Mutating a minibinder against a 2Fe-2S protein

The target was a 2Fe-2S iron-sulfur cluster binding domain-containing protein.

Target sequence: MCEIVFIDSAGRETRVEAQDGETVMAAAVRSGIDGIVAQCGGALACGTCHCYVEQPHLDLLPPPSEEEAAMIEFVMEPAANSRLSCQILASSVVDGMRVVVPDSQH

Starting binder: RRHLDLFVMVVRRNGFSEREAERFGREVERAVEAGDERRVFEVLERIAPKIEYSESYHILRRILKRLIAER

Predicted complex (target, then binder):
């Protein structure tokens, strides 16, 4: 189990408890986080699970796969801390991880 | 190159067989090499009605724009 802090564009924080092995995307969707649309359900096909991960947890994550990294180039506003939340697995290592959610996914 | 590979991957993950996705990828590659921007987007328009995830259209379109720009 771990706690993930989702932060919207207005700075509103939503704390969500995630199960070990659950994706960050799944936790966001079941908790009603509006900026995580997840149209493809994590199939790495749509980019609507894009988020920004804050340090220090960004450096604690396994690096993105080549497929995730390539997809990130084509999300709406890519940044150095962009990840696809469907590719991040919750675990105790990321307890307290702060995740910034985009305003919208185009 | 890797952007064309991504195009094929996204097409396959939208309900097309691997062979179909690779064929669309080769059509795109040939059209880009020929400088035929219209044909590039015609490939996308043939894919679009059959894709499973509507937001993948925007990803595919952006990939195609990048391939054209890199040519």
């Amino acid at each position: 189990m771990c706690e993930i802090v989702f932060i919207d564009s207005a700075g509103r924080e939503t704390r969500v408890e995630a199960q070990d092995g659950e994706t960050v995307m799944a936790a966001a969707v079941r908790s009603g986080i509006d900026g995580i649309v997840a149209q493809c359900g994590g199939a790495l096909a749509c980019g609507t699970c894009h988020c920004y991960v804050e340090q220090p947890h960004l450096d604690l994550l396994p690096p993105p796969s080549e497929e995730e990294a390539a997809m990130i180039e084509f999300v709406m506003e890519p940044a150095a801390n962009s990840r696809l939340s469907c590719q991040i697995l919750a675990s105790s290592v990321v307890d307290g991880m702060r995740v910034v959610v985009p305003d919208s996914q185009h | 190159r890797r952007h064309l590979d991504l195009f094929v991957m996204v097409v396959r993950r939208n309900g097309f067989s691997e062979r179909e996705a690779e064929r669309f990828g080769r059509e795109v590659e040939r059209a880009v090499e020929a400088g035929d921007e219209r044909r590039v987007f015609e490939v996308l328009e043939r894919i679009a009605p059959k894709i499973e995830y509507s937001e993948s259209y925007h990803i595919l379109r952006r990939i195609l724009k990048r391939l054209i720009a890199e040519r």

All structures and outcomes described here are model-based predictions, and none has been checked at the bench.

The first mutant, Glu55Gln + Ile59Phe + Arg66Gly, all in the binder's fourth helix, ranked level with the starting design, which remained the parent. Gln55 kept the backbone hydrogen bond to target Gln39. Phe59 retained the isoleucine's packing against target Cys46, Met71 and Phe74 and also reached Gly47 and Val75, while Gly66 gave up a salt bridge to target Glu73. Gains and losses may have cancelled.

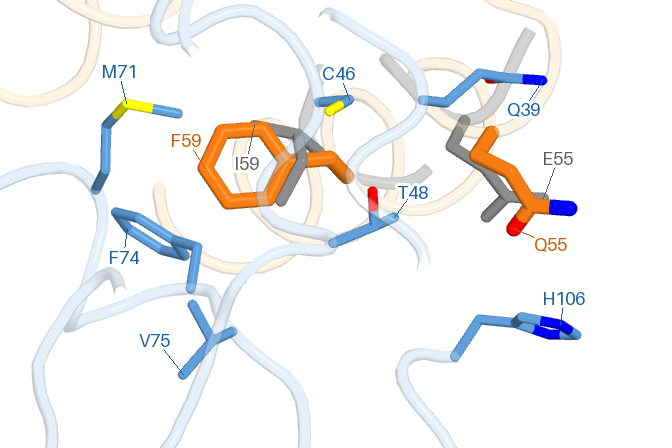
Ile59Phe and Glu55Gln near target Gln39, Met71 and Phe74, with old side chains in gray, new ones in orange and target residues in blue. Throughout, dashed lines are the polar contacts of just the one model drawn; the discussion ignores those that don't recur across predictions.

Ser54Pro + Glu55Asp + Ser56Ala outperformed the parent in silico and replaced it. Both serines lost their hydrogen bonds, to target Gln39 and Ala45 respectively, but the shorter Asp55 added one to Gln39, and binder Asn14 found the Ala45 backbone. Proline suits the first turn of a helix and alanine favors helices, so a steadier start to the fourth helix may have contributed.

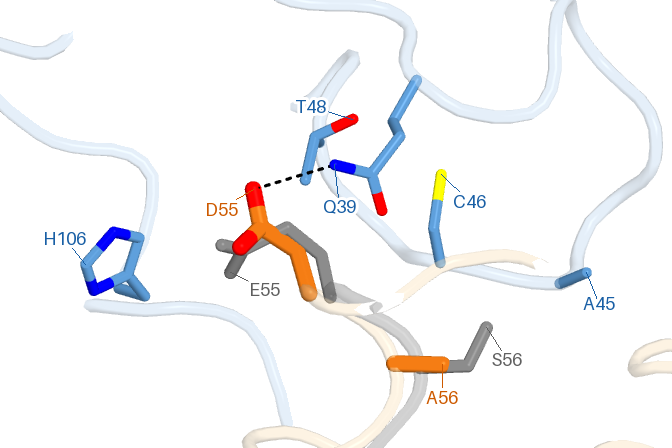
Glu55Asp and Ser56Ala beside target Gln39, Ala45, Cys46 and Thr48.

Predicted affinity decreased with Arg13Ala + Asp55Ser + Ile59Pro, and the mutant was dropped. In the first helix, Ala13 touched target Ala45 but could not replace the arginine's salt bridge to Glu67. Ser55 still hydrogen-bonded to target Gln39 but no longer packed against it or Thr48. Pro59 lost target Phe74 and, lacking an amide hydrogen, may also have disturbed its helix.

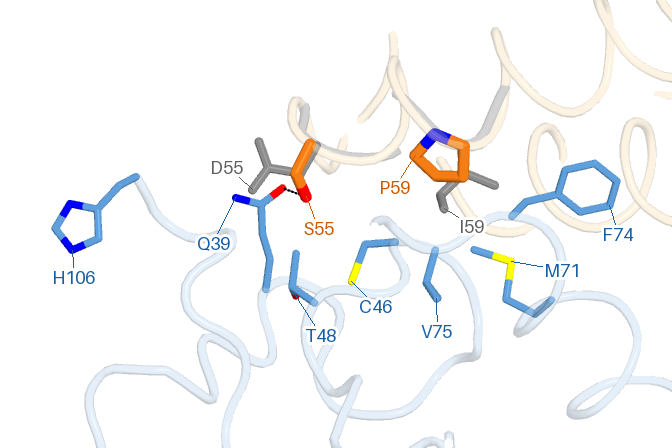
Asp55Ser and Ile59Pro with target Gln39, Thr48, Met71 and Phe74.

Met9Glu + His58Leu + Arg66Met scored below the parent. Met9 had rested against target Glu67, whereas the like-charged glutamate hardly met it. Leu58 let go of target His106, and Met66 stayed on Phe74 without the salt bridge to Glu73. That bridge had been lost earlier with no net penalty, so I would not blame it alone.

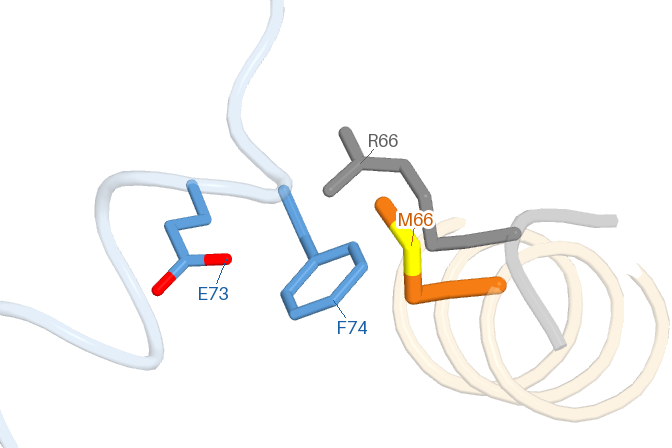
Arg66Met next to target Glu73 and Phe74.

For Arg1Pro, the predicted effect was positive, and the mutation was carried forward. Neither residue made lasting contact with the target from this position at the binder's N-terminus, so the interface offers no explanation. Proline may simply suit the entry into the first helix.

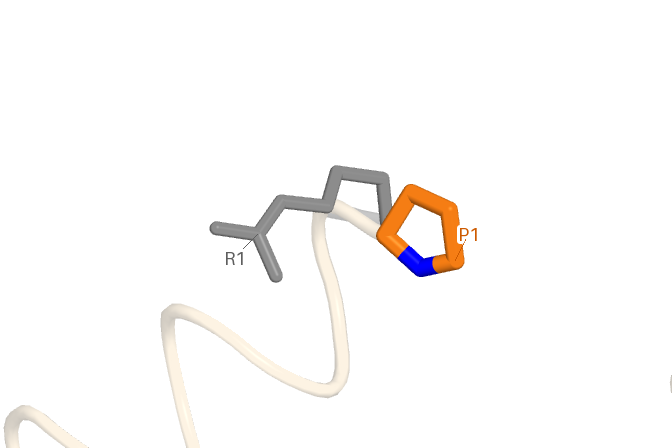
Arg1Pro, with no target residue near enough to show.

Val10Leu + Phe16Leu + His58Tyr + Ile59Met ranked better and became the parent. Val10 had only grazed target Ala45 and Met71, and the longer leucine packed against both. Met59 extended the contact with target Met71 and Phe74 to Val75, Tyr58 took over the histidine's place on His106, and loop residue 16 stayed off the target. Binder Arg13 gained a hydrogen bond to the Leu44 backbone, while Asp55 lost its extra one to Gln39. Fuller coverage of the nonpolar surface around target Met71 is a plausible reason, though no mutation was isolated.

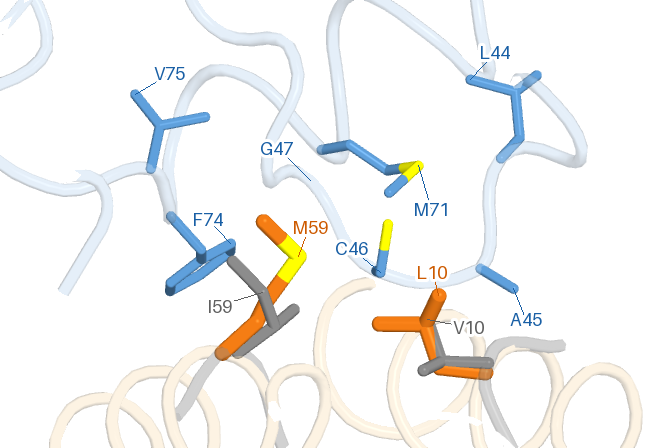
Ile59Met and Val10Leu around target Ala45, Met71, Phe74 and Val75.

Arg13Lys + Met59Leu + Arg66Trp underperformed in silico and was not kept. Lys13 preserved the salt bridge to target Glu67, but exchanged the hydrogen bond to Leu44 for one to Ala43 and no longer lay against Leu44 and Ala45. Leu59 traded target Val75 for Cys46, and Trp66 touched Phe74 without pairing with Glu73. A positive charge at position 13 was thus not enough to sustain this combination.

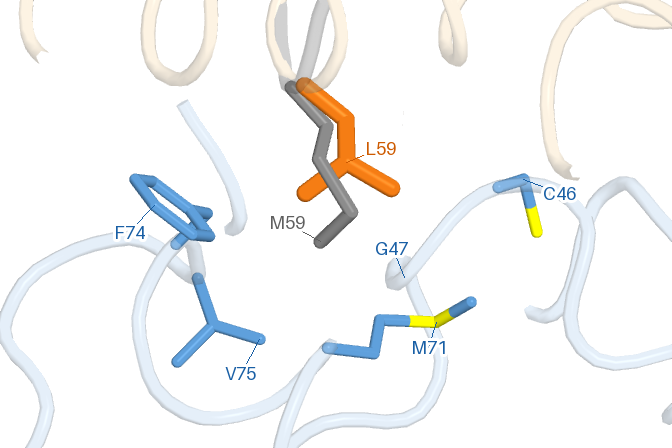
Met59Leu among target Cys46, Met71, Phe74 and Val75.

Asp55Glu + Met59Lys left predicted affinity about unchanged, so the parent stood. Lys59 abandoned target Met71, Phe74 and Val75, instead hydrogen-bonding to the backbones of Cys46 and Gln105 and packing on Cys46 and Gly47. The longer Glu55 reached target His106, as did binder Arg62, both with hydrogen bonds. These polar contacts at the target's C-terminus apparently made up for the lost hydrophobic packing.

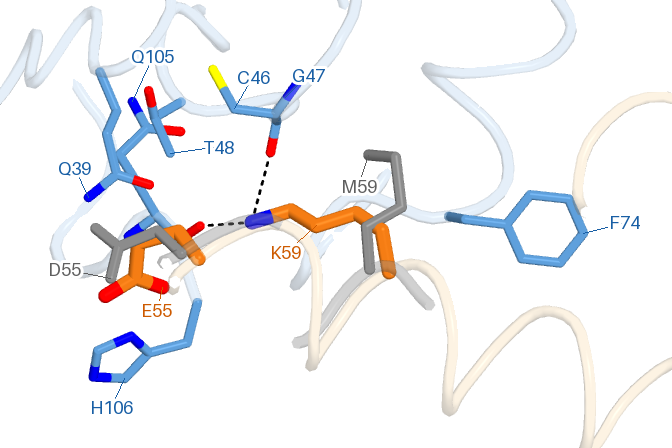
Met59Lys and Asp55Glu with target Cys46, Gly47, Gln105 and His106.

The single mutation Asp55Asn ranked worse and was discarded. Asparagine kept the backbone hydrogen bond to target Gln39 and the contact with Thr48, but stopped packing against Gln39 and bonded to the Gln105 backbone. The lost packing could be the cause. So could the lost charge, which suits the start of a helix, although neutral Gln55 had been tolerated in another combination.

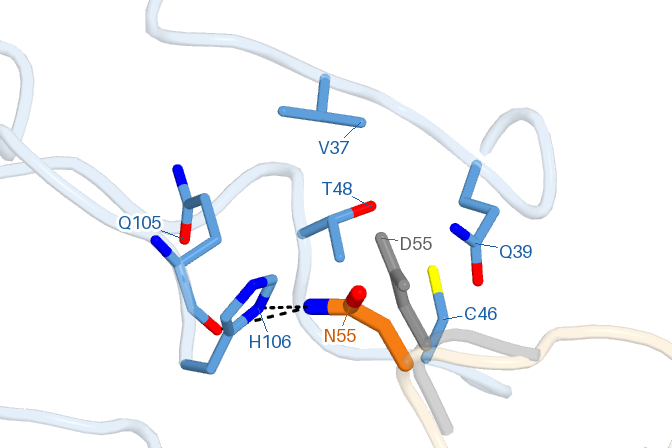
Asp55Asn near target Gln39, Thr48 and Gln105.

Glu22Arg + Asp55Glu + Tyr58Gly + Leu67Ile scored far below the parent. Gly58 had no side chain to offer target His106, and Glu55 lacked the backbone hydrogen bond to Gln39. Binder Arg13 also lost its bond to Leu44, and Arg62 its packing on Phe74, while binder positions 22 and 67 remained off the interface. Glu55 had been accommodated before, so I suspect that the flexible glycine loosened the fourth helix, but the other mutations cannot be excluded.

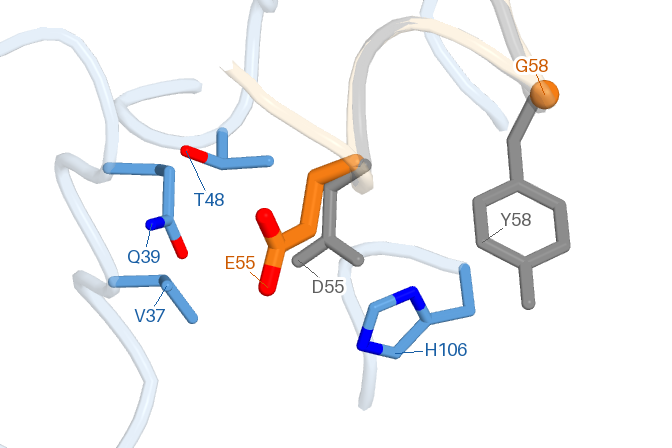
Asp55Glu and Tyr58Gly facing target Gln39, Thr48 and His106.

On its own, Arg13Met had a negative predicted effect. Methionine still packed on target Ala45, but lost the salt bridge to Glu67 and both the hydrogen bond and the packing with Leu44. Binder Met9 came off Glu67 as well. Arginine seems to fit because its aliphatic stem lies along the target loop while its guanidinium serves both a backbone carbonyl and a carboxylate.

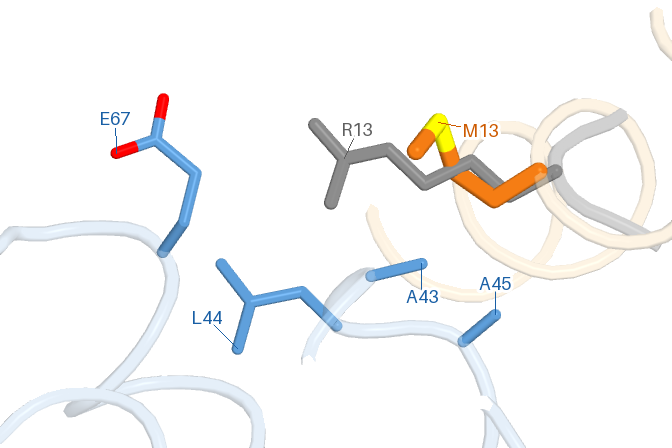
Arg13Met beside target Leu44, Ala45 and Glu67.

Arg13Glu + Pro54Lys also ranked below the parent. Glu13 put a negative charge near target Glu67, made none of the arginine's polar contacts and only brushed Ala43 and Ala45. Lys54 restored a backbone hydrogen bond to target Gln39, and binder Asp55 picked up His106, but these gains apparently did not compensate.

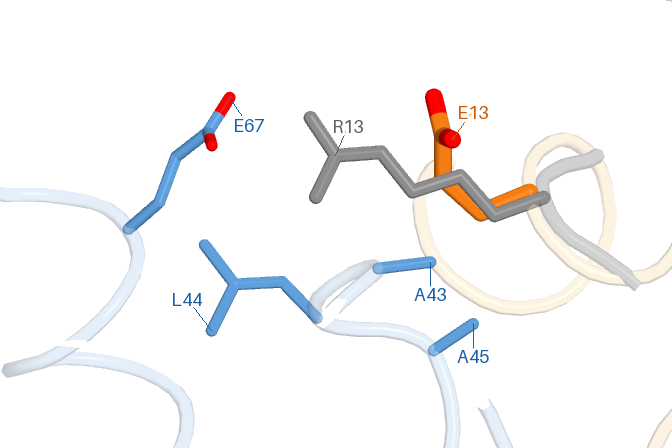
Arg13Glu with target Ala43, Leu44, Ala45 and Glu67.

With Arg2Leu + Leu6Val, predicted affinity fell, and the parent was again retained. Both positions lie early in the first helix, facing a target helix. Leu2 lost the salt bridge to target Glu73, and the shorter Val6 held only Phe74, where leucine had also covered Ala70 and Met71. Either loss could account for the decline.

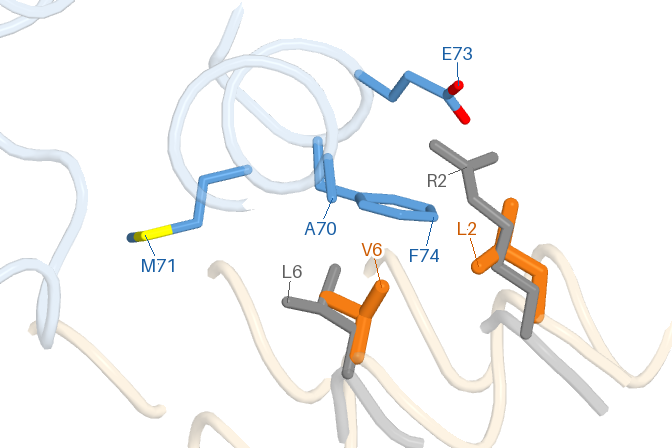
Leu6Val and Arg2Leu opposite target Ala70, Met71, Glu73 and Phe74.

Glu42Arg + Ile51Met scored above the parent and took its place. Position 42 lies in the binder's third helix and position 51 in the following loop, and neither engaged the target before or after. The contacts do not explain the gain. A more positive binder might suit this acidic target, but that is conjecture.

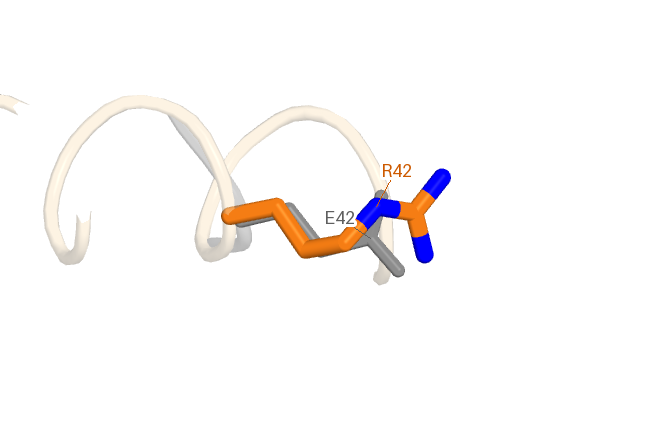
Glu42Arg, with no target residue within drawing distance.

Glu33Arg + Glu52Ile had a neutral predicted effect and was not adopted. Neither the second-helix position 33 nor loop position 52 had a persistent target partner. This mutant also made the binder more positive, which argues against net charge as a general route to improvement.

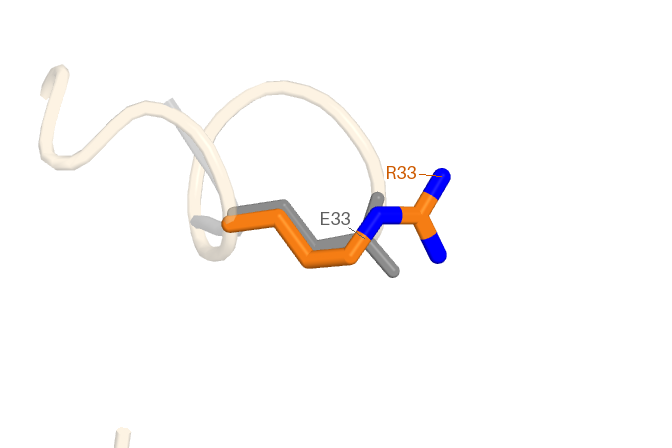
Glu33Arg, shown without target residues because none lies close by.

Glu33Arg + Lys65Glu ranked about even with the parent, which stayed in place. Binder position 65 belongs to the fourth helix but, like position 33, had no regular contact with the target. The paired charge reversals were tolerated, as one might expect away from the interface.

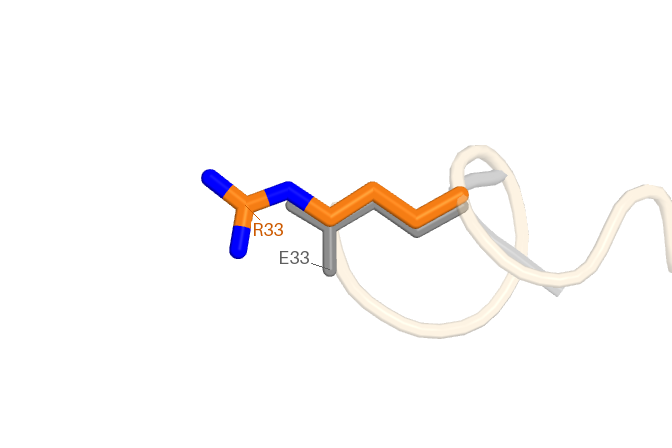
Glu33Arg, with no target residue close enough to appear.

The best design overall was therefore the Glu42Arg + Ile51Met mutant, which also carried Arg1Pro, Val10Leu, Phe16Leu, Ser54Pro, Glu55Asp, Ser56Ala, His58Tyr and Ile59Met. It ranked far better than the starting design, and its interface was predicted with confidence.

Final binder: PRHLDLFVMLVRRNGLSEREAERFGREVERAVEAGDERRVFRVLERIAPKMEYPDAYYMLRRILKRLIAER

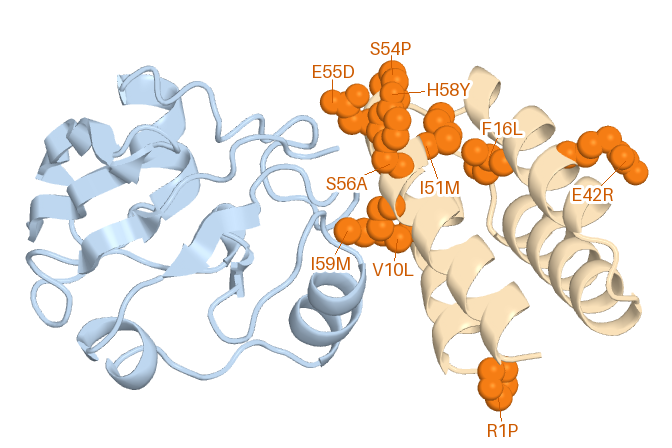
The whole final complex, with the target in pale blue, the binder in pale orange and side chains that differ from the start as orange spheres.

Against this target, the predictions favor a binder that covers the hydrophobic patch around Met71 and Phe74 using its first and fourth helices. Leucines at binder positions 6 and 10, methionine at 59 and isoleucine at 63 did this, flanked by His3 and Arg62 on Phe74. Position 59 had some latitude, since mutants with phenylalanine, or with lysine making alternative polar contacts, held level.

The clearest preference was for arginine at binder position 13, linking target Glu67 to the Leu44 backbone. Every mutant that replaced it ranked worse, although only methionine was tried alone. Nearby, binder Met9 rested on Glu67, Asn14 bonded to the Ala45 backbone, Tyr53 lay against Gln39, Cys40 and Ala45, and Ala56 met Cys46. Position 55 favored a residue that both packs on target Gln39 and bonds to it through the backbone, with aspartate preferred to asparagine. Position 58 did best with a ring against target His106, and Arg66 paired with target Glu73, though the evidence that this bridge is needed was mixed.

The predictions argue against acidic side chains facing target Glu67, shortened side chains over the hydrophobic patch, and proline or glycine at binder positions 59 and 58 respectively, though all were seen only in combination. Prolines at the starts of helices, by contrast, were retained, and some of the computed gain came from positions that made no steady contact with the target.